# Nanobody substitutions against a Bola-like protein

The target was a Bola-like protein from Fungi incertae sedis.

Target sequence: MHKFSLSFISRVRVAFLHNIKKMTEIGPIHLNIQKKLTDSLNPTTLEIINESHLHANHQAMKNVKSKETHFSVSIVSEQFEGKTILQRHRLIYQLLDDELKAGVHALSIKAKTPKEVEQ

Starting nanobody, numbered sequentially along the chain: QVQLVETGGGLVQPGGSLKLSCAASGSTVSSYIVGWYRQAPGKQRELVATMHPGGATLSEDSVKGRFTISRDNAKNTVYLQMNSLKPEDTAVYYCNAFDIYDTGLDYWGQGTQVTVSS

A model of the two together, with the target as the first chain:
Amino acid sequence: MHKFSLSFISRVRVAFLHNIKKMTEIGPIHLNIQKKLTDSLNPTTLEIINESHLHANHQAMKNVKSKETHFSVSIVSEQFEGKTILQRHRLIYQLLDDELKAGVHALSIKAKTPKEVEQ
Amino acid sequence: QVQLVETGGGLVQPGGSLKLSCAASGSTVSSYIVGWYRQAPGKQRELVATMHPGGATLSEDSVKGRFTISRDNAKNTVYLQMNSLKPEDTAVYYCNAFDIYDTGLDYWGQGTQVTVSS
Repeated sequence: MHKFSLSFISRVRVAFLHNIKKMTEIGPIHLNIQKKLTDSLNPTTLEIINESHLHANHQAMKNVKSKETHFSVSIVSEQFEGKTILQRHRLIYQLLDDELKAGVHALSIKAKTPKEVEQ
Repeated sequence: QVQLVETGGGLVQPGGSLKLSCAASGSTVSSYIVGWYRQAPGKQRELVATMHPGGATLSEDSVKGRFTISRDNAKNTVYLQMNSLKPEDTAVYYCNAFDIYDTGLDYWGQGTQVTVSS
């Protein structure tokens, strides 16, 4: 992919070490969300937090065995430039349709441009 | 063609609760992404909470844990349970239905005012 510049290689090494420490906590749905958002939106910032443990005792989660039901996602991308909030959410729904069908119960989302976060 | 009518808005004290309803007519919206956006005076319209046909939700971080979206497909109706209301939740709340799989068209209600004030 177009993302493999020389400075990207240095950042991939740092991210690799960080991801080794987190791989014991990261499941396949988290990884798919990360890949799809990265590949499609080329974000300057992407934070994905699995919050499923905070909802394990909720009545709606009774008998749910998946550990990947609730996520908080913060994404900053230039590709949101010129898009309304509705258009950004349509795009996220389209990108993550498989994961939403596979067992994600809830996403908490913040989708902004770099200009919006510089304010 | 889909028509959406919101009800349930009003004036409430901080910490209070309201339940908004959005009745859809014209066509069923069971295969649509449905939900709620809001707009405060002088601000852009923002996400509150929407729901995928399969039941998964997408919400804005500021309402997480306080607002719950639900739908009743038999009644062709979408709900927003709003708890622990804050003055910053004051806005016009709009229902939206988006036909993500077929036409790509979306429909909006007229809005219902929610005012959170002491």

All structures and binding outcomes here are computed predictions, not assay results.

## The helix face and the CDR2 turn

The first trial made T50G in the binder's CDR2, where Thr50 lay against target Tyr93 and hydrogen-bonded to it through both side chain and backbone. Predicted affinity decreased sharply from that of the starting design, which remained the baseline. The variant could not be placed reliably on the target, probably because glycine removed both a hydroxyl and the surface supporting the tyrosine ring.

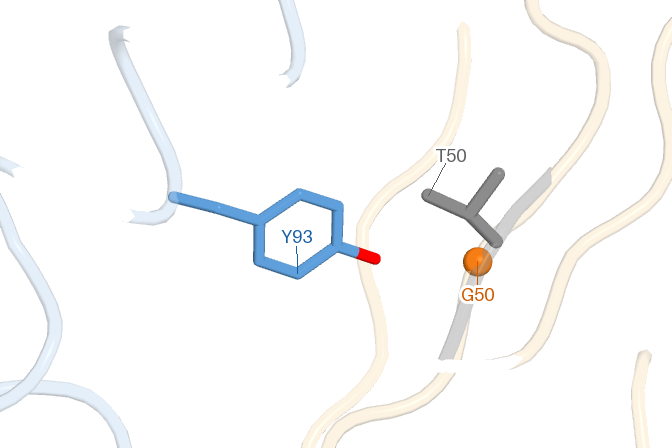
T50G beside target Tyr93, with the old side chain gray, the new one orange and target residues blue. In every panel, a dashed line is a polar contact in that particular model; the description keeps to bonds found in a majority of the models.

F98P replaced the CDR3 phenylalanine that rested against target Arg90. Computed binding went far down, and no dependable binding mode emerged. Proline lacks a backbone NH and restricts the chain's angles, so it may have distorted the base of the loop.

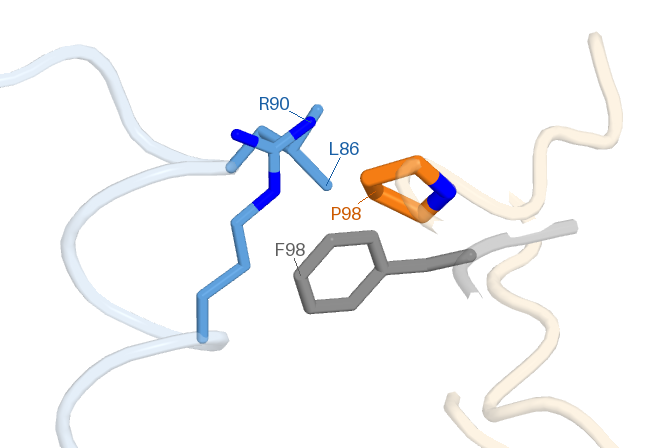
F98P laid onto the earlier design's pose, with target Leu86 and Arg90.

Next came G54V in CDR2, at a glycine with no lasting target contact. Predicted affinity increased, and the variant became the baseline. Val54 leaned against target Lys101, and binder Ile100 gained a contact with target Tyr93. A lysine's long hydrocarbon stem can partner a small nonpolar group, which plausibly explains the gain.

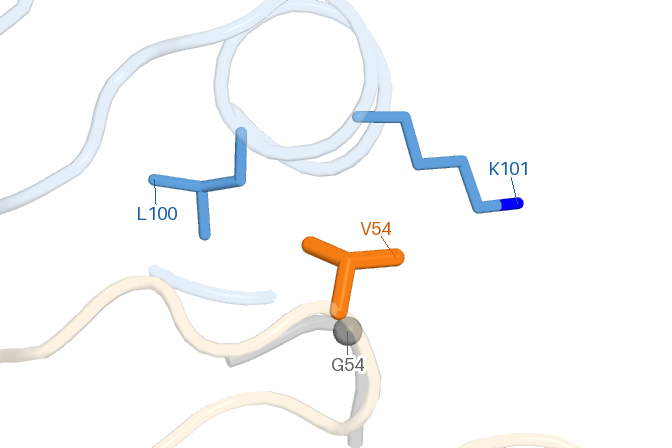
G54V with target Leu100 and Lys101.

Y101Q changed a CDR3 tyrosine that lay against target Asp97 and hydrogen-bonded to it and to target Lys101. Computed binding went down, so the tyrosine stayed. Gln101 held no persistent contact, and binder Ile100 lost touch with target Tyr93. Glutamine can form hydrogen bonds too, but it probably lacked the reach and rigidity of the ring.

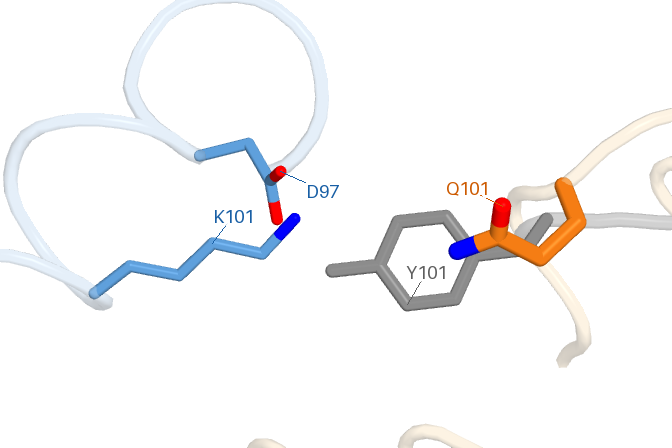
Y101Q with target Asp97 and Lys101.

In the CDR2 turn, G55P altered a glycine that only grazed target His105. The result was a large decrease in predicted affinity, with no trustworthy model of the complex. So faint a contact hardly explains this. More likely, the turn needed backbone angles that glycine adopts easily and other residues do not.

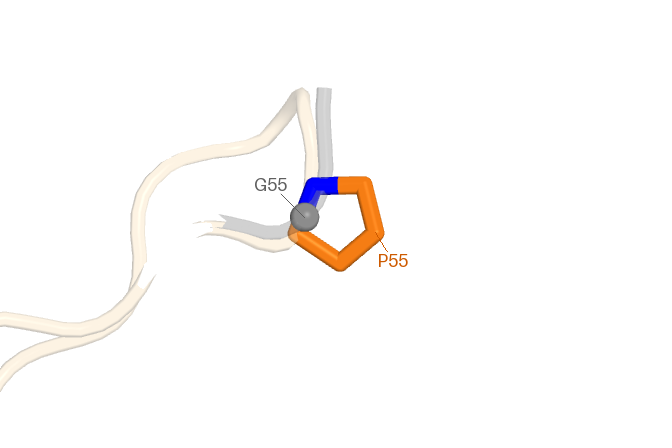
G55P, with no target residue close enough to be drawn.

I100V shortened a CDR3 side chain that touched target Tyr93 and Gln94. Computed binding went down, and Ile100 was retained. Valine made no consistent contact, and neighboring binder Tyr101 no longer lay against target Asp97. Isoleucine's extra carbon seems to have helped seat this stretch of loop on the helix.

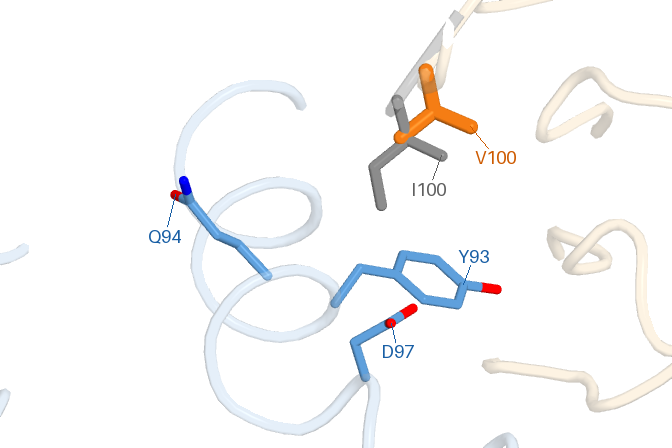
I100V with target Tyr93, Gln94 and Asp97.

## The helix–strand groove and the CDR3 base

Binder Leu58, in CDR2, sat against target His89 and Tyr93 on the helix and Ile109 on the strand. With L58M, predicted affinity increased, making this variant the new baseline. Met58 kept all three partners and added target Ile92. Its longer, unbranched side chain probably reached farther into the largely nonpolar groove between helix and strand.

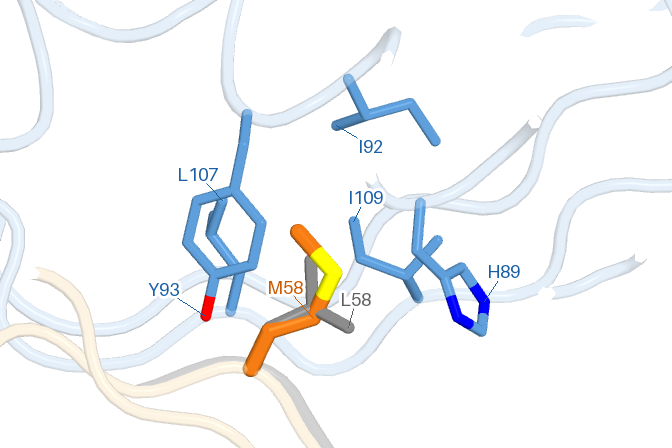
L58M with target His89, Ile92, Tyr93, Leu107 and Ile109.

F98L put an aliphatic residue in place of the binder ring beside target Arg90. Computed binding was essentially unchanged, and the baseline kept Phe98. Leu98 still touched the arginine, which gained a hydrogen bond from the backbone of binder Gly104 but lost its salt bridge with binder Asp106. These changes may have offset each other, and nonpolar bulk apparently sufficed without an aromatic ring.

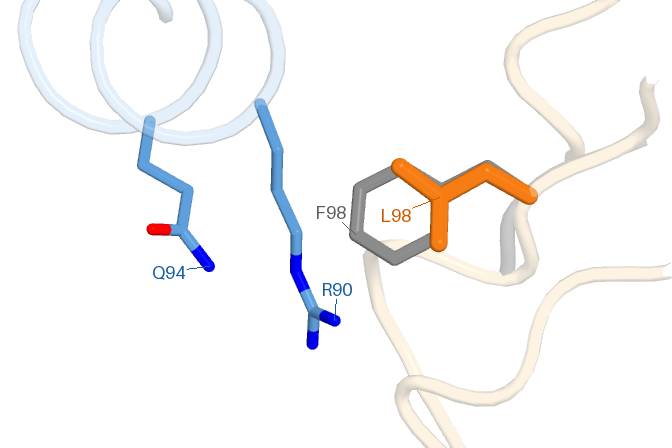
F98L with target Arg90 and Gln94.

M58I returned to the groove, where binder Met58 contacted target His89, Ile92, Tyr93 and Ile109. Predicted affinity decreased, leaving methionine in place. Ile58 picked up target Leu107 but gave up Ile92. Neither leucine nor isoleucine reached Ile92, which suggests that length and flexibility mattered here beyond hydrophobicity alone.

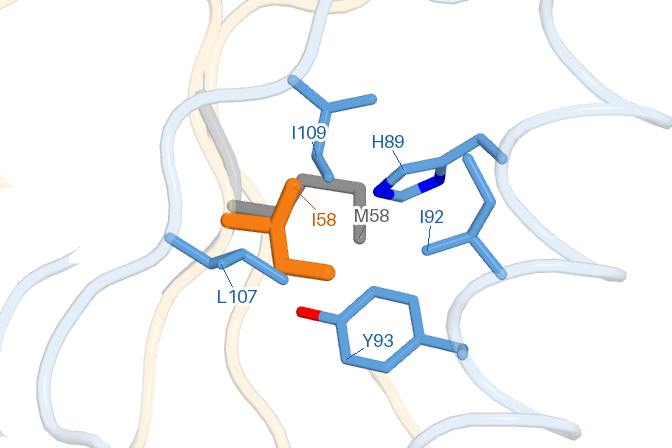
M58I with target His89, Ile92, Tyr93, Leu107 and Ile109.

## Around target Tyr93 and Arg90

H52M exchanged a CDR2 histidine that hydrogen-bonded to target Asp97 while touching target Tyr93, Leu100 and Lys101. Computed binding went down steeply, and the variant's position on the target was uncertain. Methionine offers nonpolar surface but cannot donate a side-chain hydrogen bond, so it probably left the aspartate short of a partner.

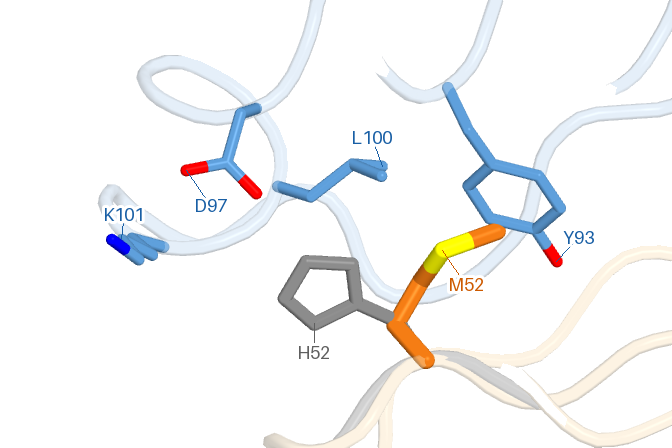
H52M laid onto the earlier design's pose, with target Tyr93, Asp97, Leu100 and Lys101.

F98R introduced a positive charge where the binder's phenylalanine met target Arg90. A large decrease in predicted affinity followed, without a credible bound arrangement. Repulsion between the two arginines is a likely cause. Taken with the proline and leucine variants, this suggested that the site suited a bulky, uncharged residue with an ordinary backbone.

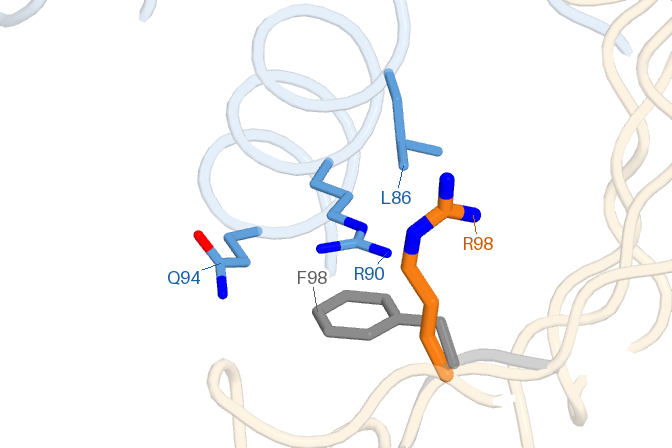
F98R laid onto the earlier design's pose, with target Leu86, Arg90 and Gln94.

In CDR1, I33W enlarged another binder residue bordering target Tyr93. Computed binding went far down, and the substitution was dropped. Trp33 touched target Tyr93 and Leu100, and new polar links appeared: binder Tyr37 to target Tyr93, binder Thr57 to the target His105 backbone, and a salt bridge from binder Asp61 to target Lys110. However, Tyr93 lost its hydrogen bond with the binder Thr50 backbone and its contact with binder His52, while binder Met58 parted from target His89. The large indole probably displaced a snug core, at a cost the new contacts could not repay.

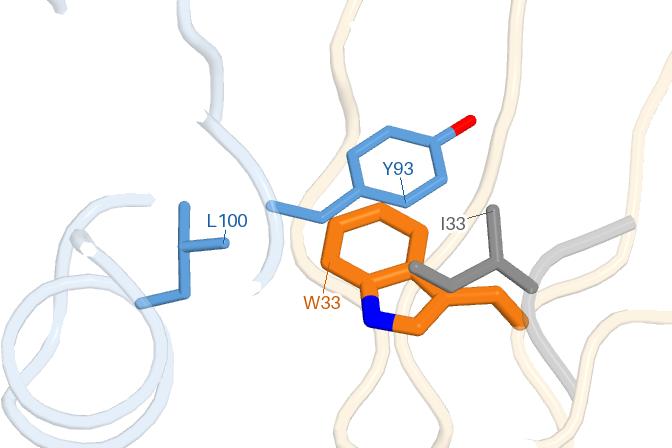
I33W with target Tyr93 and Leu100.

M51Y changed a CDR2 methionine that had only marginal contact with target Tyr93. Predicted affinity decreased greatly, so Met51 remained. Tyr51 found no stable partner on the target, the binder Thr50 backbone lost its bond to target Tyr93, and binder His52 left target Lys101. The effect was probably indirect, with the rigid ring disturbing the neighbors on either side.

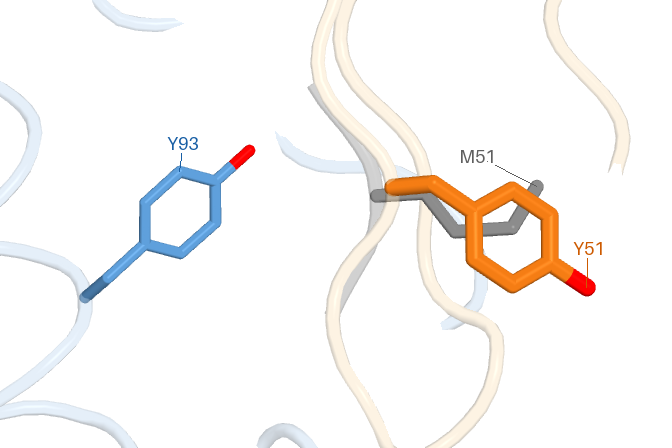
M51Y with target Tyr93.

Binder Asp106, in CDR3, lay against target Arg90 and formed a salt bridge with it. Under D106W, computed binding went down heavily, and no convincing complex was modelled. Tryptophan removed the complementary charge and added considerable bulk. Since the bridge had also vanished in F98L with no net penalty, crowding may have been an important part of the cost.

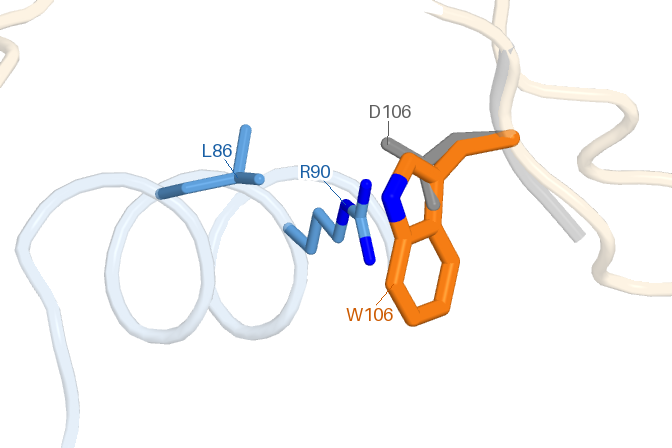
D106W laid onto the earlier design's pose, with target Leu86 and Arg90.

## The CDR loops and the strand edge

G55T placed a small polar residue at the CDR2 glycine that brushed target His105. Predicted affinity decreased markedly, and the binding mode was left unresolved. Threonine and proline both restrict the backbone, so their shared result supported the idea that this turn depended on glycine's freedom.

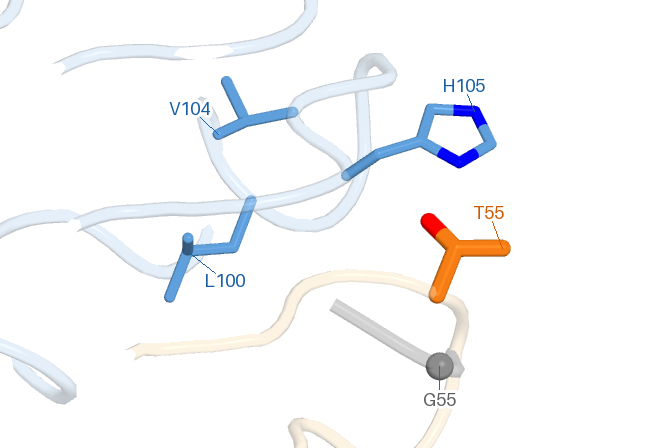
G55T with target Leu100, Val104 and His105.

T103D added a negative charge to CDR3, at a threonine with no regular target contact. Computed binding went up, and the substitution joined the baseline. Asp103 settled against target Arg90, the backbone of binder Asp99 hydrogen-bonded to that arginine, and binder Phe98 gained contacts with target Leu86 and Tyr93. Meanwhile, binder Tyr101 lost its packing against target Asp97 and its hydrogen bond to target Lys101. Charge attraction may have drawn the loop toward Arg90, although no salt bridge from Asp103 was seen.

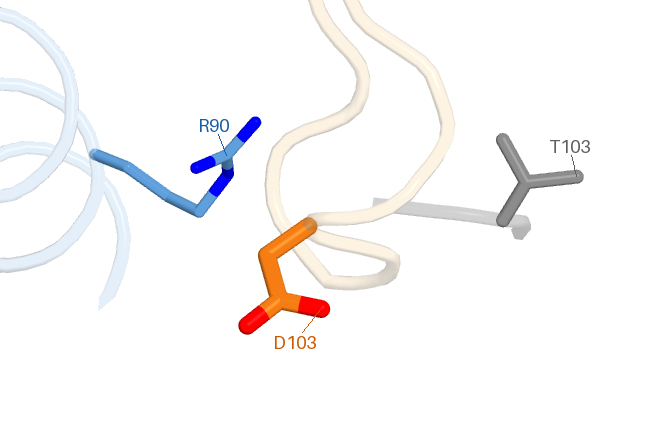
T103D beside target Arg90, with the old binder laid onto the new pose.

I100V was then tried in this new setting, where binder Ile100 touched target Gln94 and hydrogen-bonded to it through the backbone. Predicted affinity decreased again, and isoleucine stayed. Val100 preserved both interactions, but binder Asp103 came away from target Arg90. In both settings valine cost a contact elsewhere in CDR3, hinting that isoleucine helped position the loop.

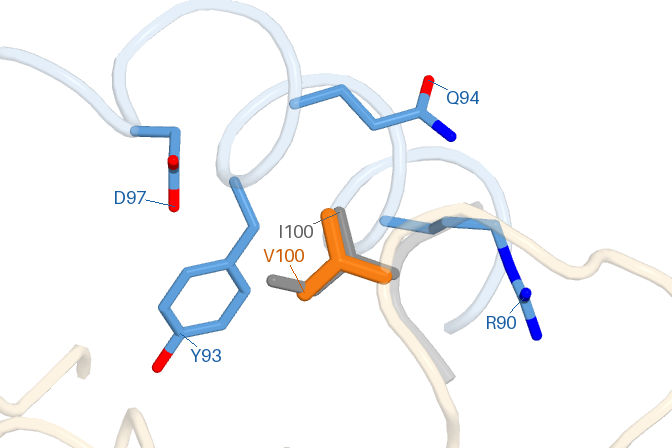
I100V with target Arg90, Tyr93, Gln94 and Asp97.

T57I altered a CDR2 residue whose backbone hydrogen-bonded to the backbones of target His105 and Leu107. Computed binding held about level, and Thr57 was kept. Ile57 made the same bonds, as might be expected when one strand-favoring side chain replaces another in a main-chain pairing. Binder Asp103 lost its contact with target Arg90, a distant change that the local contacts do not explain.

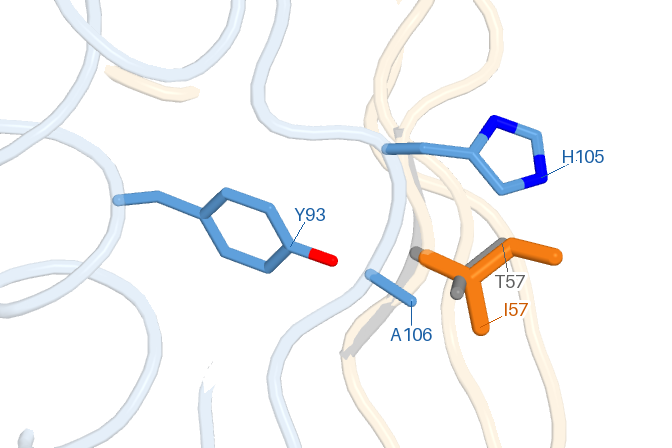
T57I with target Tyr93, His105 and Ala106.

## The whole interface

The best design combined G54V, L58M and T103D. Its predicted affinity was far higher than that of the starting nanobody, and its interface was modelled with confidence.

Final sequence: QVQLVETGGGLVQPGGSLKLSCAASGSTVSSYIVGWYRQAPGKQRELVATMHPVGATMSEDSVKGRFTISRDNAKNTVYLQMNSLKPEDTAVYYCNAFDIYDDGLDYWGQGTQVTVSS

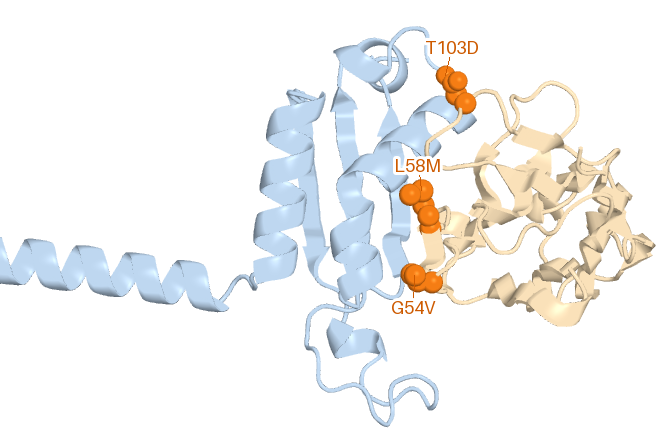
The final complex, with the target pale blue, the binder pale orange and the side chains that differ from the start as orange spheres.

The predictions favored a binder that enclosed target Tyr93 closely, using Ile33, the hydrogen-bonding Thr50, and His52, which also bonded to target Asp97. A long, flexible nonpolar residue at binder position 58 best suited the groove toward target Ile92, and valine at 54 supplied a contact with target Lys101. Binder residues 57 and 59 paired with the target strand through their backbones, and position 57 accepted threonine or isoleucine. Framework residues completed the surface, though none was varied: binder Tyr37 and Leu47 met target His89, Asp61 bonded to target Ser108, and Lys64 paired with target Glu51.

Around target Arg90, the predictions favored a bulky nonpolar residue at binder position 98 and aspartates at 103 and 106, although the latter ended up against target Leu86. Near target Gln94, binder Ile100 and Tyr101 were preferred to shorter replacements. The changes to avoid, by these predictions, were removing the hydrogen-bonding side chains at binder positions 50 and 52, placing proline or positive charge at 98, forcing large aromatics into 33, 51 or 106, and replacing the glycine at 55.